# Design review: a minibinder against a Bacteroidota DUF6908 domain-containing protein

Target sequence: MKALNQFSTKIFCELLDRMQGKQHLKIINEPFMPLTIERIGNIYWENGQLVSLCHYYQQNGDLMQDPEMCFVFVDQREKDKTAYEKVMIVPYLYQQANLGIYQESMLFKNDVVVHCDTDLQAEQTNFANQWLQNIVEQGFLKNGQIQPS

Starting binder, 67 residues: MSILDELEGYPEEVRRAAERLLDAAERADSDPEARREIREAAEELREMEGGYELPDPLVLAVFAVKR

Predicted structure:
Amino acid sequence: MKALNQFSTKIFCELLDRMQGKQHLKIINEPFMPLTIERIGNIYWENGQLVSLCHYYQQNGDLMQDPEMCFVFVDQREKDKTAYEKVMIVPYLYQQANLGIYQESMLFKNDVVVHCDTDLQAEQTNFANQWLQNIVEQGFLKNGQIQPS
Amino acid sequence: MSILDELEGYPEEVRRAAERLLDAAERADSDPEARREIREAAEELREMEGGYELPDPLVLAVFAVKR
């Protein structure tokens, strides 16, 4: 199993910080697809959150994922918020609606990871590292406009 | 692939604590004591983490449990 690298971890944390305690954030940065980040659950023990990161496009009024990834987010930083080595972010789901792709790499039972497809999961991490770099290069953090949802 | 498969070659105490964690996770829907066992096994593994390099899936499961 492979966690996000430090750069990706920092970028992910910055996106979460921009949520300001809300459950959903949408960032508009034309001409790119809107980006959403959403808290979709908690792992049973309060240190863990399940988080979705998603680019959407619209097709006939329906929102279509292209792609969506879901992550386990565990934050053990305390006073030093720059201690990103104490944050662990692990993707466990990839989906892309236009290609009919839905891939889960981890199985949970009672908020405990019990199985992992290690090769698929590592591929998801590699993709997420590149995706977060693209998000930064496309200006989502510098130029993106937050839209209330 | 089970998380226990990633513990091949680890000390018996690490493997036993991980087995207790996973066994308790399996039972937690129907056994109220299993939730306490999850916390105890996770705490034991946290104390070992400084002495061993634990696999990431196990670290994730352990640190998701509140101290």

The site combined a hydrophobic patch on the target's strands (V72, V74, M88, M106), a stretch from K109 to C116, and a loop carrying I43, Y44 and W45. The starting binder met the patch with helix 4, the stretch with its N-terminus and helix 2, and the loop with helix 3 and its C-terminal tail.

All structures and outcomes here were computed, and none was tested by experiment. Each design made replacements in the baseline, the best binder up to that point.

## 1. A64E/K66M

A64E/K66M weakened the modelled interaction. In the binder's tail, A64 had rested against target I43, and K66 had formed a salt bridge with target E46. The variant could not be placed reliably, but adding a charge beside a hydrophobic residue and removing a charge pair were both plausible costs.

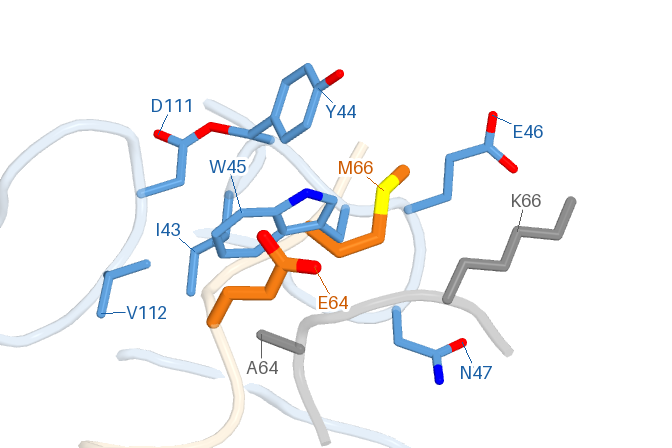
A64E/K66M laid onto the baseline pose near target I43 and E46, with old side chains gray, new ones orange and target residues blue. Here and below, any dashes link polar atoms that lie close in one sampled model; only those that persist from model to model count as bonds in the text.

## 2. L60D/F63I/V65A

L60D/F63I/V65A was predicted to be very harmful. Binder L60 had nestled among target M1, V72, V74, M88 and M106, while binder F63 met target Q76 and binder V65 met target W45. No dependable pose emerged. Burying aspartate in the hydrophobic patch seemed the likeliest problem, although it was not tested alone.

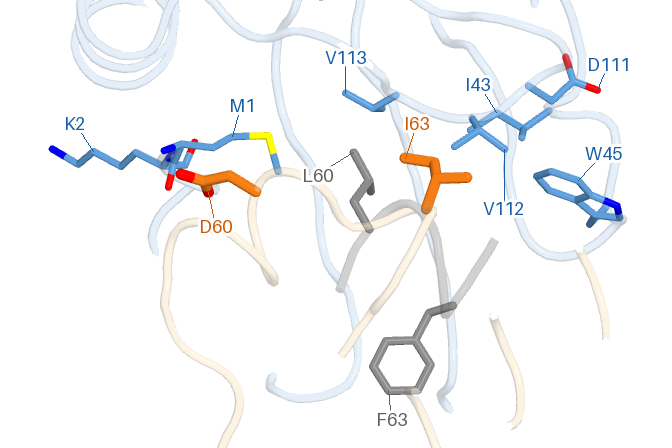
L60D and F63I overlaid on the baseline pose, with target M1, I43 and W45.

## 3. L22F/E26D/L60Q

With L22F/E26D/L60Q, the modelled interaction got weaker. On binder helix 2, L22 had touched target V114 and E26 had paired with target K109. The new arrangement was uncertain. A bulkier ring, a shorter acid or a polar amide facing the hydrophobic patch could each have spoiled the fit.

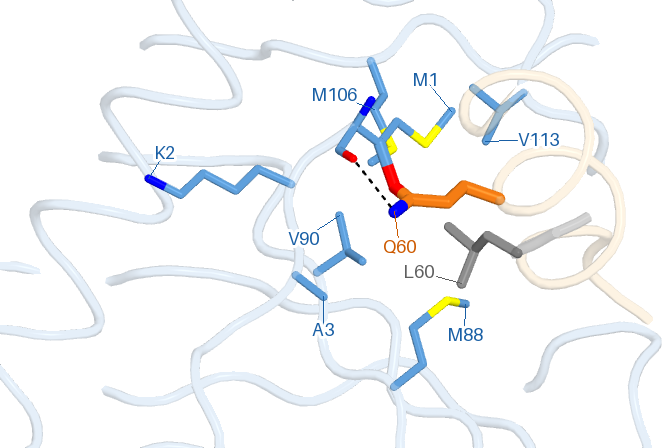
L60Q shown with target M1, M88, V90 and M106.

## 4. I3V/R35P/A64Q

The modelled interaction was much weaker for I3V/R35P/A64Q. Binder I3, R35 and A64 had lain against target V114, Y44 and I43, respectively, and their successors could not be located with confidence. Proline lacks the backbone hydrogen a helix relies on, so it may have disturbed helix 3.

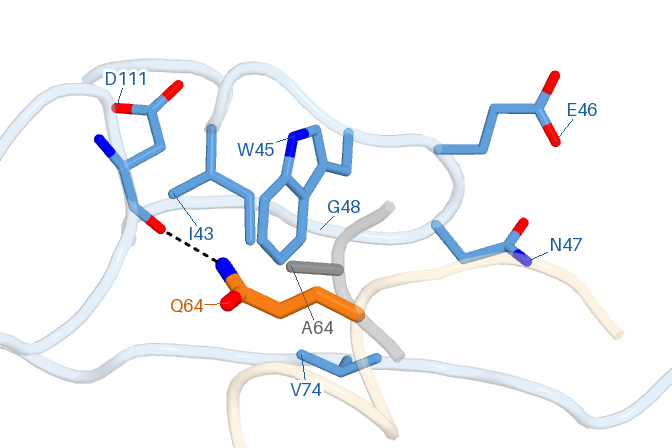
A64Q shown with target I43, W45 and E46.

## 5. I3L/V65Q

I3L/V65Q was predicted to be harmful. Binder I3 had both touched target V114 and shared a backbone hydrogen bond with it, while binder V65 leaned on target W45. Without a trustworthy pose, the altered branching at position 3 could not be separated from the added polarity at 65.

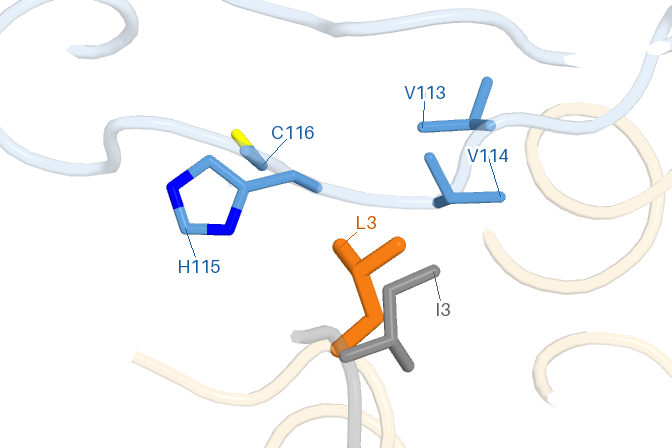
I3L shown with target V113, V114, H115 and C116.

## 6. I3L/D29E/R35E

I3L/D29E/R35E left the modelled interaction about the same and was not kept. In a shifted pose, binder L3 lay along target V113, V114 and H115 but lacked the earlier backbone hydrogen bond. Binder E29 only grazed target N110, to which D29 had hydrogen bonded, and E35 gave up R35's contact with target Y44.

Broader packing may have offset those losses. The tolerance of leucine here also cast suspicion on V65Q in design 5.

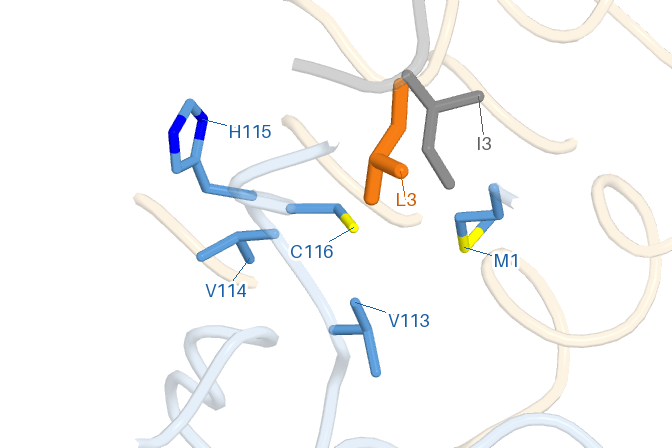
I3L with target M1 and V113 through C116.

## 7. L21F/D56W

L21F/D56W was predicted to be harmless, but the baseline stayed. Binder F21 settled against target V112, which L21 had scarcely reached. Binder W56 met target V90, whereas D56 had met target M1 and M88.

As the pose moved, binder A25 and A28 gained target W45, and binder L60 gained target Y44. Helix 2, however, lost packing against target V114 and K109 and a backbone hydrogen bond to target N110. The larger rings appeared to trade one set of contacts for another.

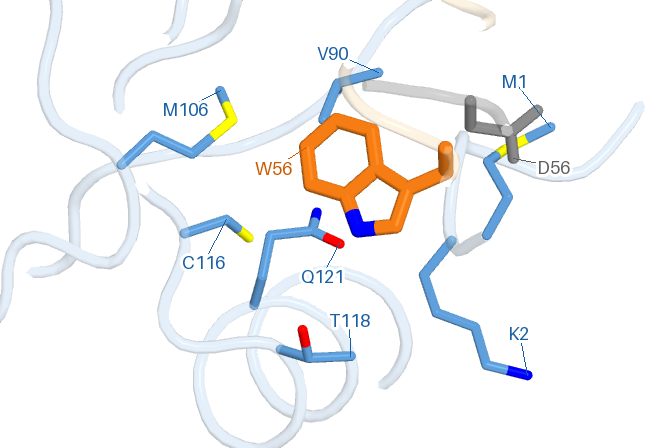
D56W shown with target M1, V90 and M106.

## 8. M1I/P57K

The modelled interaction was essentially unchanged by M1I/P57K, and neither replacement was retained. Binder I1 preserved the hydrogen bond to target C116, as suited a bond made between backbones. Binder K57 touched target M1, as proline had. Nearby, binder V59 and F63 picked up target M88 and V74, while binder L60 and A64 released target V74 and I43.

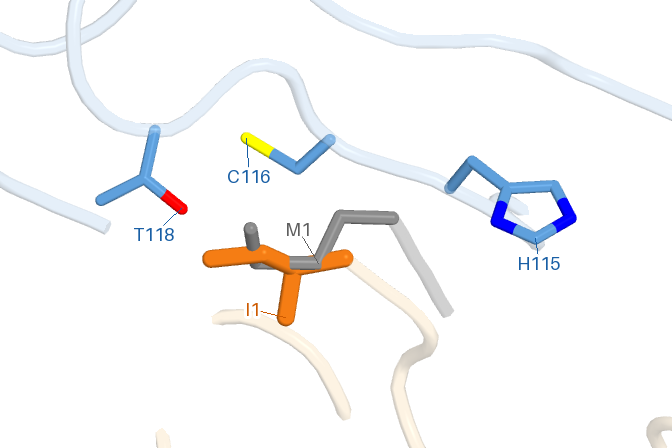
M1I beside target H115, C116 and T118.

## 9. R35E/L60Y/K66V

R35E/L60Y/K66V made the modelled interaction weaker, and no reliable pose was found. R35E had been tolerated in design 6, which pointed toward the other replacements. Tyrosine may have been too large or too polar for leucine's place in the patch, and valine could not reproduce binder K66's salt bridge with target E46.

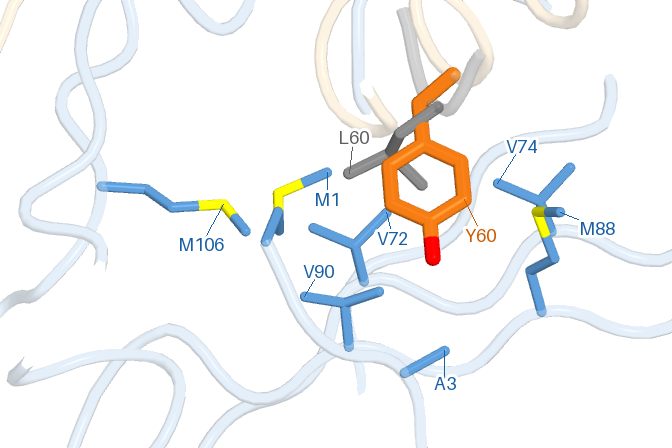
L60Y shown with target V72, V74, M88 and M106.

## 10. M1F/E26Q

M1F/E26Q came out harmless in the prediction and was not carried forward. Binder F1 kept the backbone bond to target C116, added a backbone hydrogen bond to target H115, and lay against target C116, D117 and T118. Binder Q26 still touched target K109, with a hydrogen bond replacing the salt bridge.

Elsewhere, binder R39 gained target Y44 and binder A64 lost target I43. The added packing may have been balanced by the lost charge pair.

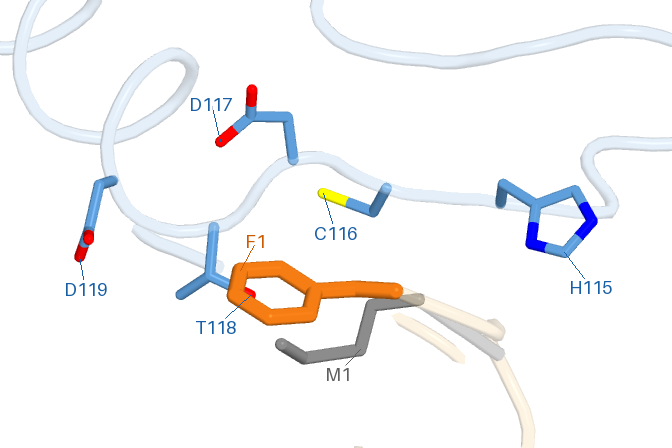
M1F beside target H115, C116, D117 and T118.

## 11. D56L/F63Q/A64M

A weaker modelled interaction followed D56L/F63Q/A64M. Binder D56 had contacted target M1 and M88, while binder F63 and A64 had contacted target Q76 and I43. The variant's placement was unresolved, so losing the ring at 63 and crowding position 64 remained only possible explanations.

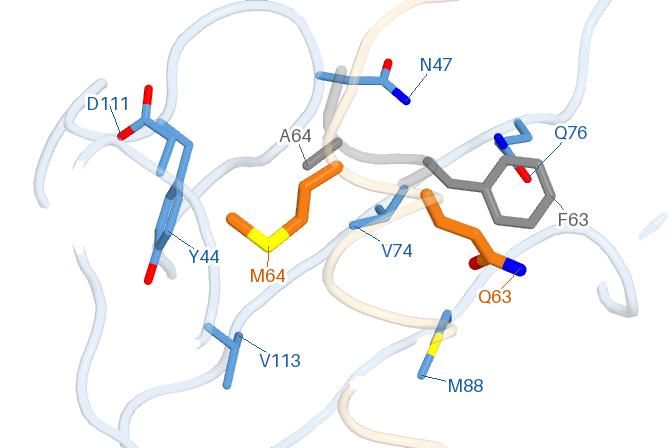
A64M and F63Q shown with target Y44, V74, Q76 and M88.

## 12. Y52E/E53L

Y52E/E53L strengthened the modelled interaction and became the baseline. Neither of these binder loop positions had held a steady target contact before. Now L53 lay against target Q76 and made a backbone hydrogen bond to it, while E52 brushed the same residue.

The pose also shifted: binder M1 gained a backbone hydrogen bond to target H115, and binder I3 and E6 gained packing against target H115 and T118. The benefit may have come from reseating the binder as well as from leucine's nonpolar surface, and neither replacement was isolated.

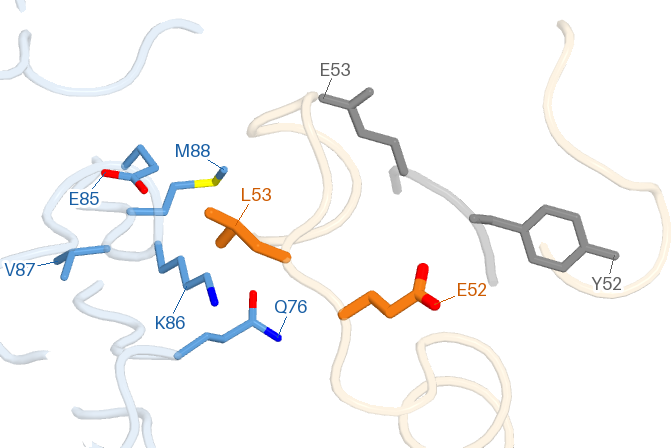
E53L and Y52E near target Q76, K86 and M88, with the old binder laid onto the new pose.

## 13. L21W/G51H/V65K

L21W/G51H/V65K greatly weakened the modelled interaction. In the new baseline, binder L21 had touched target V112, and binder G51 and V65 had made backbone hydrogen bonds to target Q76 and Y44. The variant gave no credible pose. Histidine may have disfavored a loop shape open to glycine, though tryptophan's bulk or lysine's charge could also have interfered.

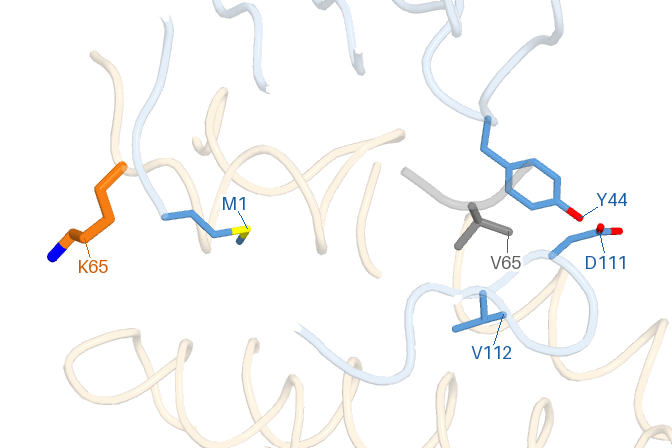
V65K overlaid on the baseline pose, with target Y44, D111 and V112.

## 14. I3L/I38R

I3L/I38R was predicted to be very harmful. Binder I3 had run along target V113 through C116, and binder I38 had pressed against target V112. New contacts could not be assigned. Placing a long, charged arginine at a hydrophobic contact was the stronger suspect, since I3L had been tolerated in design 6, albeit on the earlier baseline.

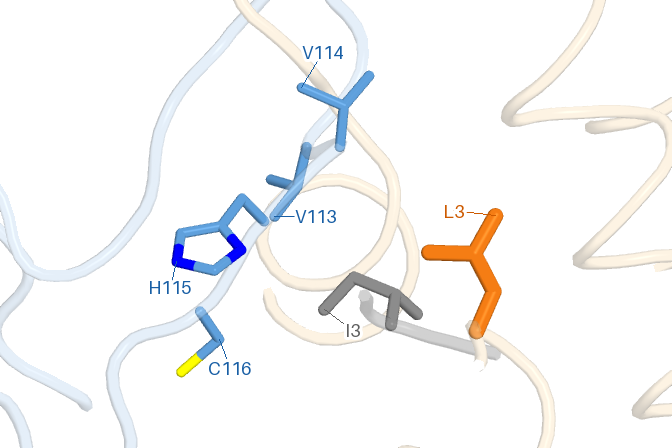
I3L overlaid on the baseline pose beside target V113 through C116.

## 15. R46V/E49Y/K66R

With R46V/E49Y/K66R, the modelled interaction got much stronger, and all three replacements entered the baseline. Binder K66 had already touched target L50 and D111 and bonded to the D111 backbone. R66 kept those contacts, reached target F108 and added a salt bridge with target D111. Arginine's broad, flat charged group plausibly suited a spot offering both an aromatic ring and an acid.

On binder helix 3, V46 met target Y44 and W45, where R46 had met only W45. Binder Y49 had less contact with W45 than E49 had. The contacts thus pointed to positions 66 and 46, without establishing either one's share.

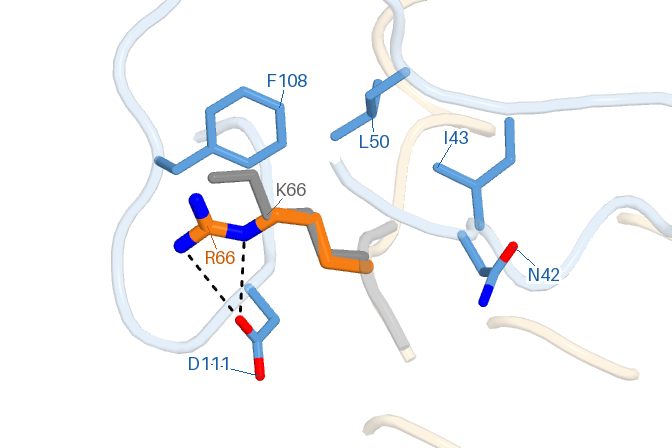
K66R beside target L50, F108 and D111.

## 16. A28I/R66N

The prediction for A28I/R66N was a much weaker interaction, with no settled pose. Short, neutral asparagine could not supply binder R66's salt bridge to target D111 and probably could not span target L50 and F108. Isoleucine may also have crowded the place where binder A28 had met target N110.

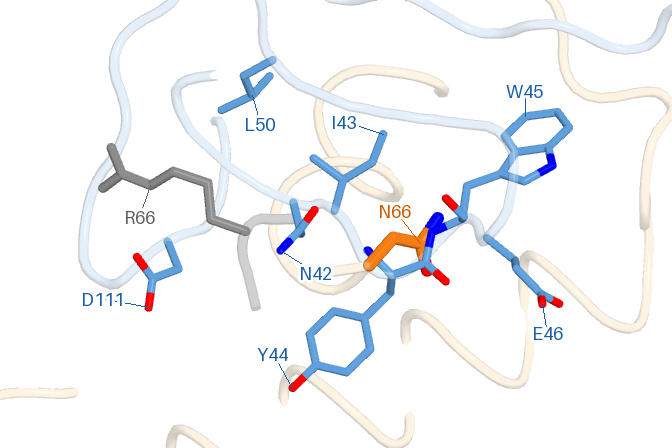
R66N overlaid on the baseline pose, with target I43, L50 and D111.

## 17. A25V/G50P/R66K

A25V/G50P/R66K was predicted to be strongly harmful. Binder V25 kept alanine's contacts with target N110 and V112 and added target K109. Binder P50, however, lost glycine's faint contacts with target W45 and Q76, and binder K66 made no lasting contact. Binder I3, I38 and P57 also came away from target C116, V112 and K2, respectively.

Lysine at 66 had engaged the target before design 15, so the reversion alone seemed an incomplete explanation. A stiffer loop or extra bulk on helix 2 may have contributed.

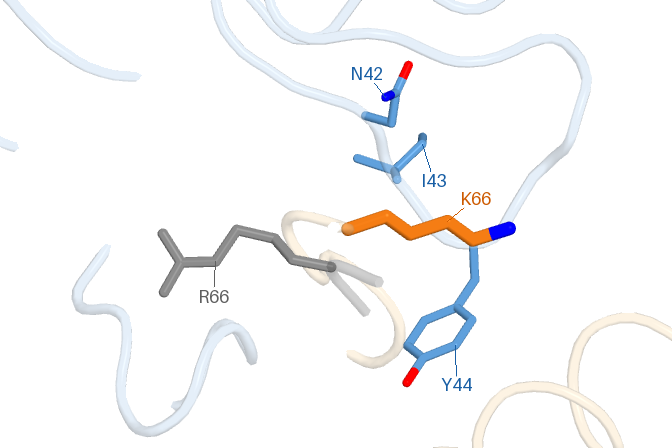
R66K near target N42, I43 and Y44, with the old binder laid onto the new pose.

## 18. E6N/V46F

E6N/V46F made little difference to the modelled interaction and was not adopted. Binder E6 had skimmed target T118, and N6 remained similarly peripheral beside target C116 and T118. Binder F46 kept target W45 but exchanged target Y44 for target E46, suggesting that this position had room for either a small or a large hydrophobic side chain.

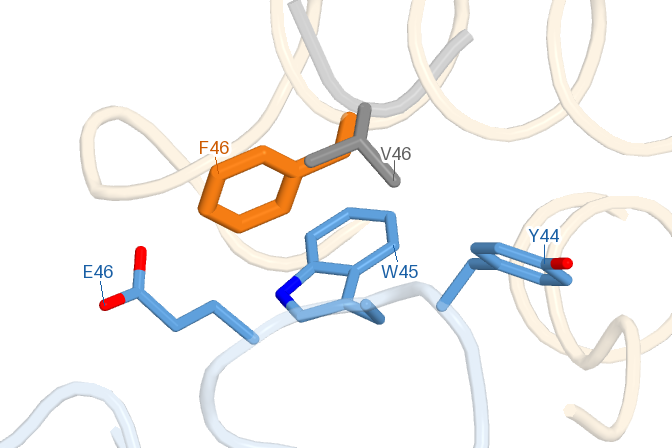
V46F beside target Y44, W45 and E46.

## The resulting binder

Design 15 was the best overall, carrying R46V/E49Y/Y52E/E53L/K66R. Its interface was confidently predicted, and its modelled interaction was much stronger than that of the starting binder.

Final sequence: MSILDELEGYPEEVRRAAERLLDAAERADSDPEARREIREAAEELVEMYGGELLPDPLVLAVFAVRR

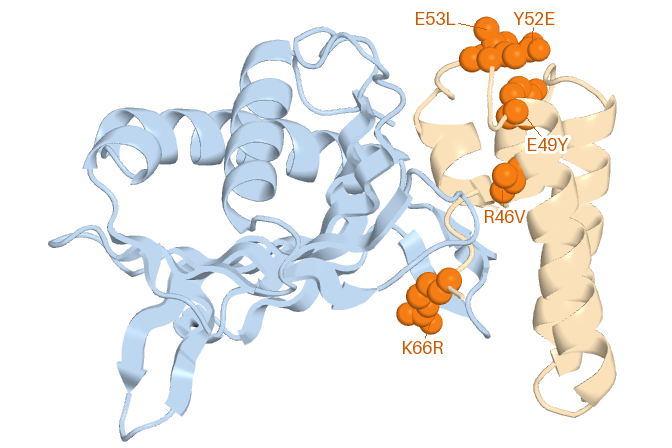
The final complex, with the target pale blue, the binder pale orange and side chains that differ from the start as orange spheres.

## What the predictions favored

The predictions favored hydrophobic packing bordered by backbone hydrogen bonds and salt bridges. Binder P57, L60, A61 and A64 covered the target's strand patch, with L60 against target V72, V74, M88 and V90. Binder I3 followed target V113 through C116, while nonpolar binder L21, L22, A25 and I38 covered target V112 and V114. Beside them, binder E26 and R35 paired with target K109 and D111.

In the binder's tail, the favored residue at 66 was arginine, combining packing on target L50 and F108 with a salt bridge to target D111. Binder V65 and R67 bonded to the backbones of target Y44 and N42, and either valine or phenylalanine at binder position 46 suited target W45. The binder's E52/L53 pair was favored too, although neighboring L54 held target Q76 in the final model, suggesting that loop placement mattered more than one side chain.

The predictions argued against charged or polar residues at binder positions 38, 60 and 65, larger residues at 64, loss of positive charge at 66, proline within helix 3, and replacement of the glycines at 50 and 51. Each caution was inferred from designs that carried several replacements at once.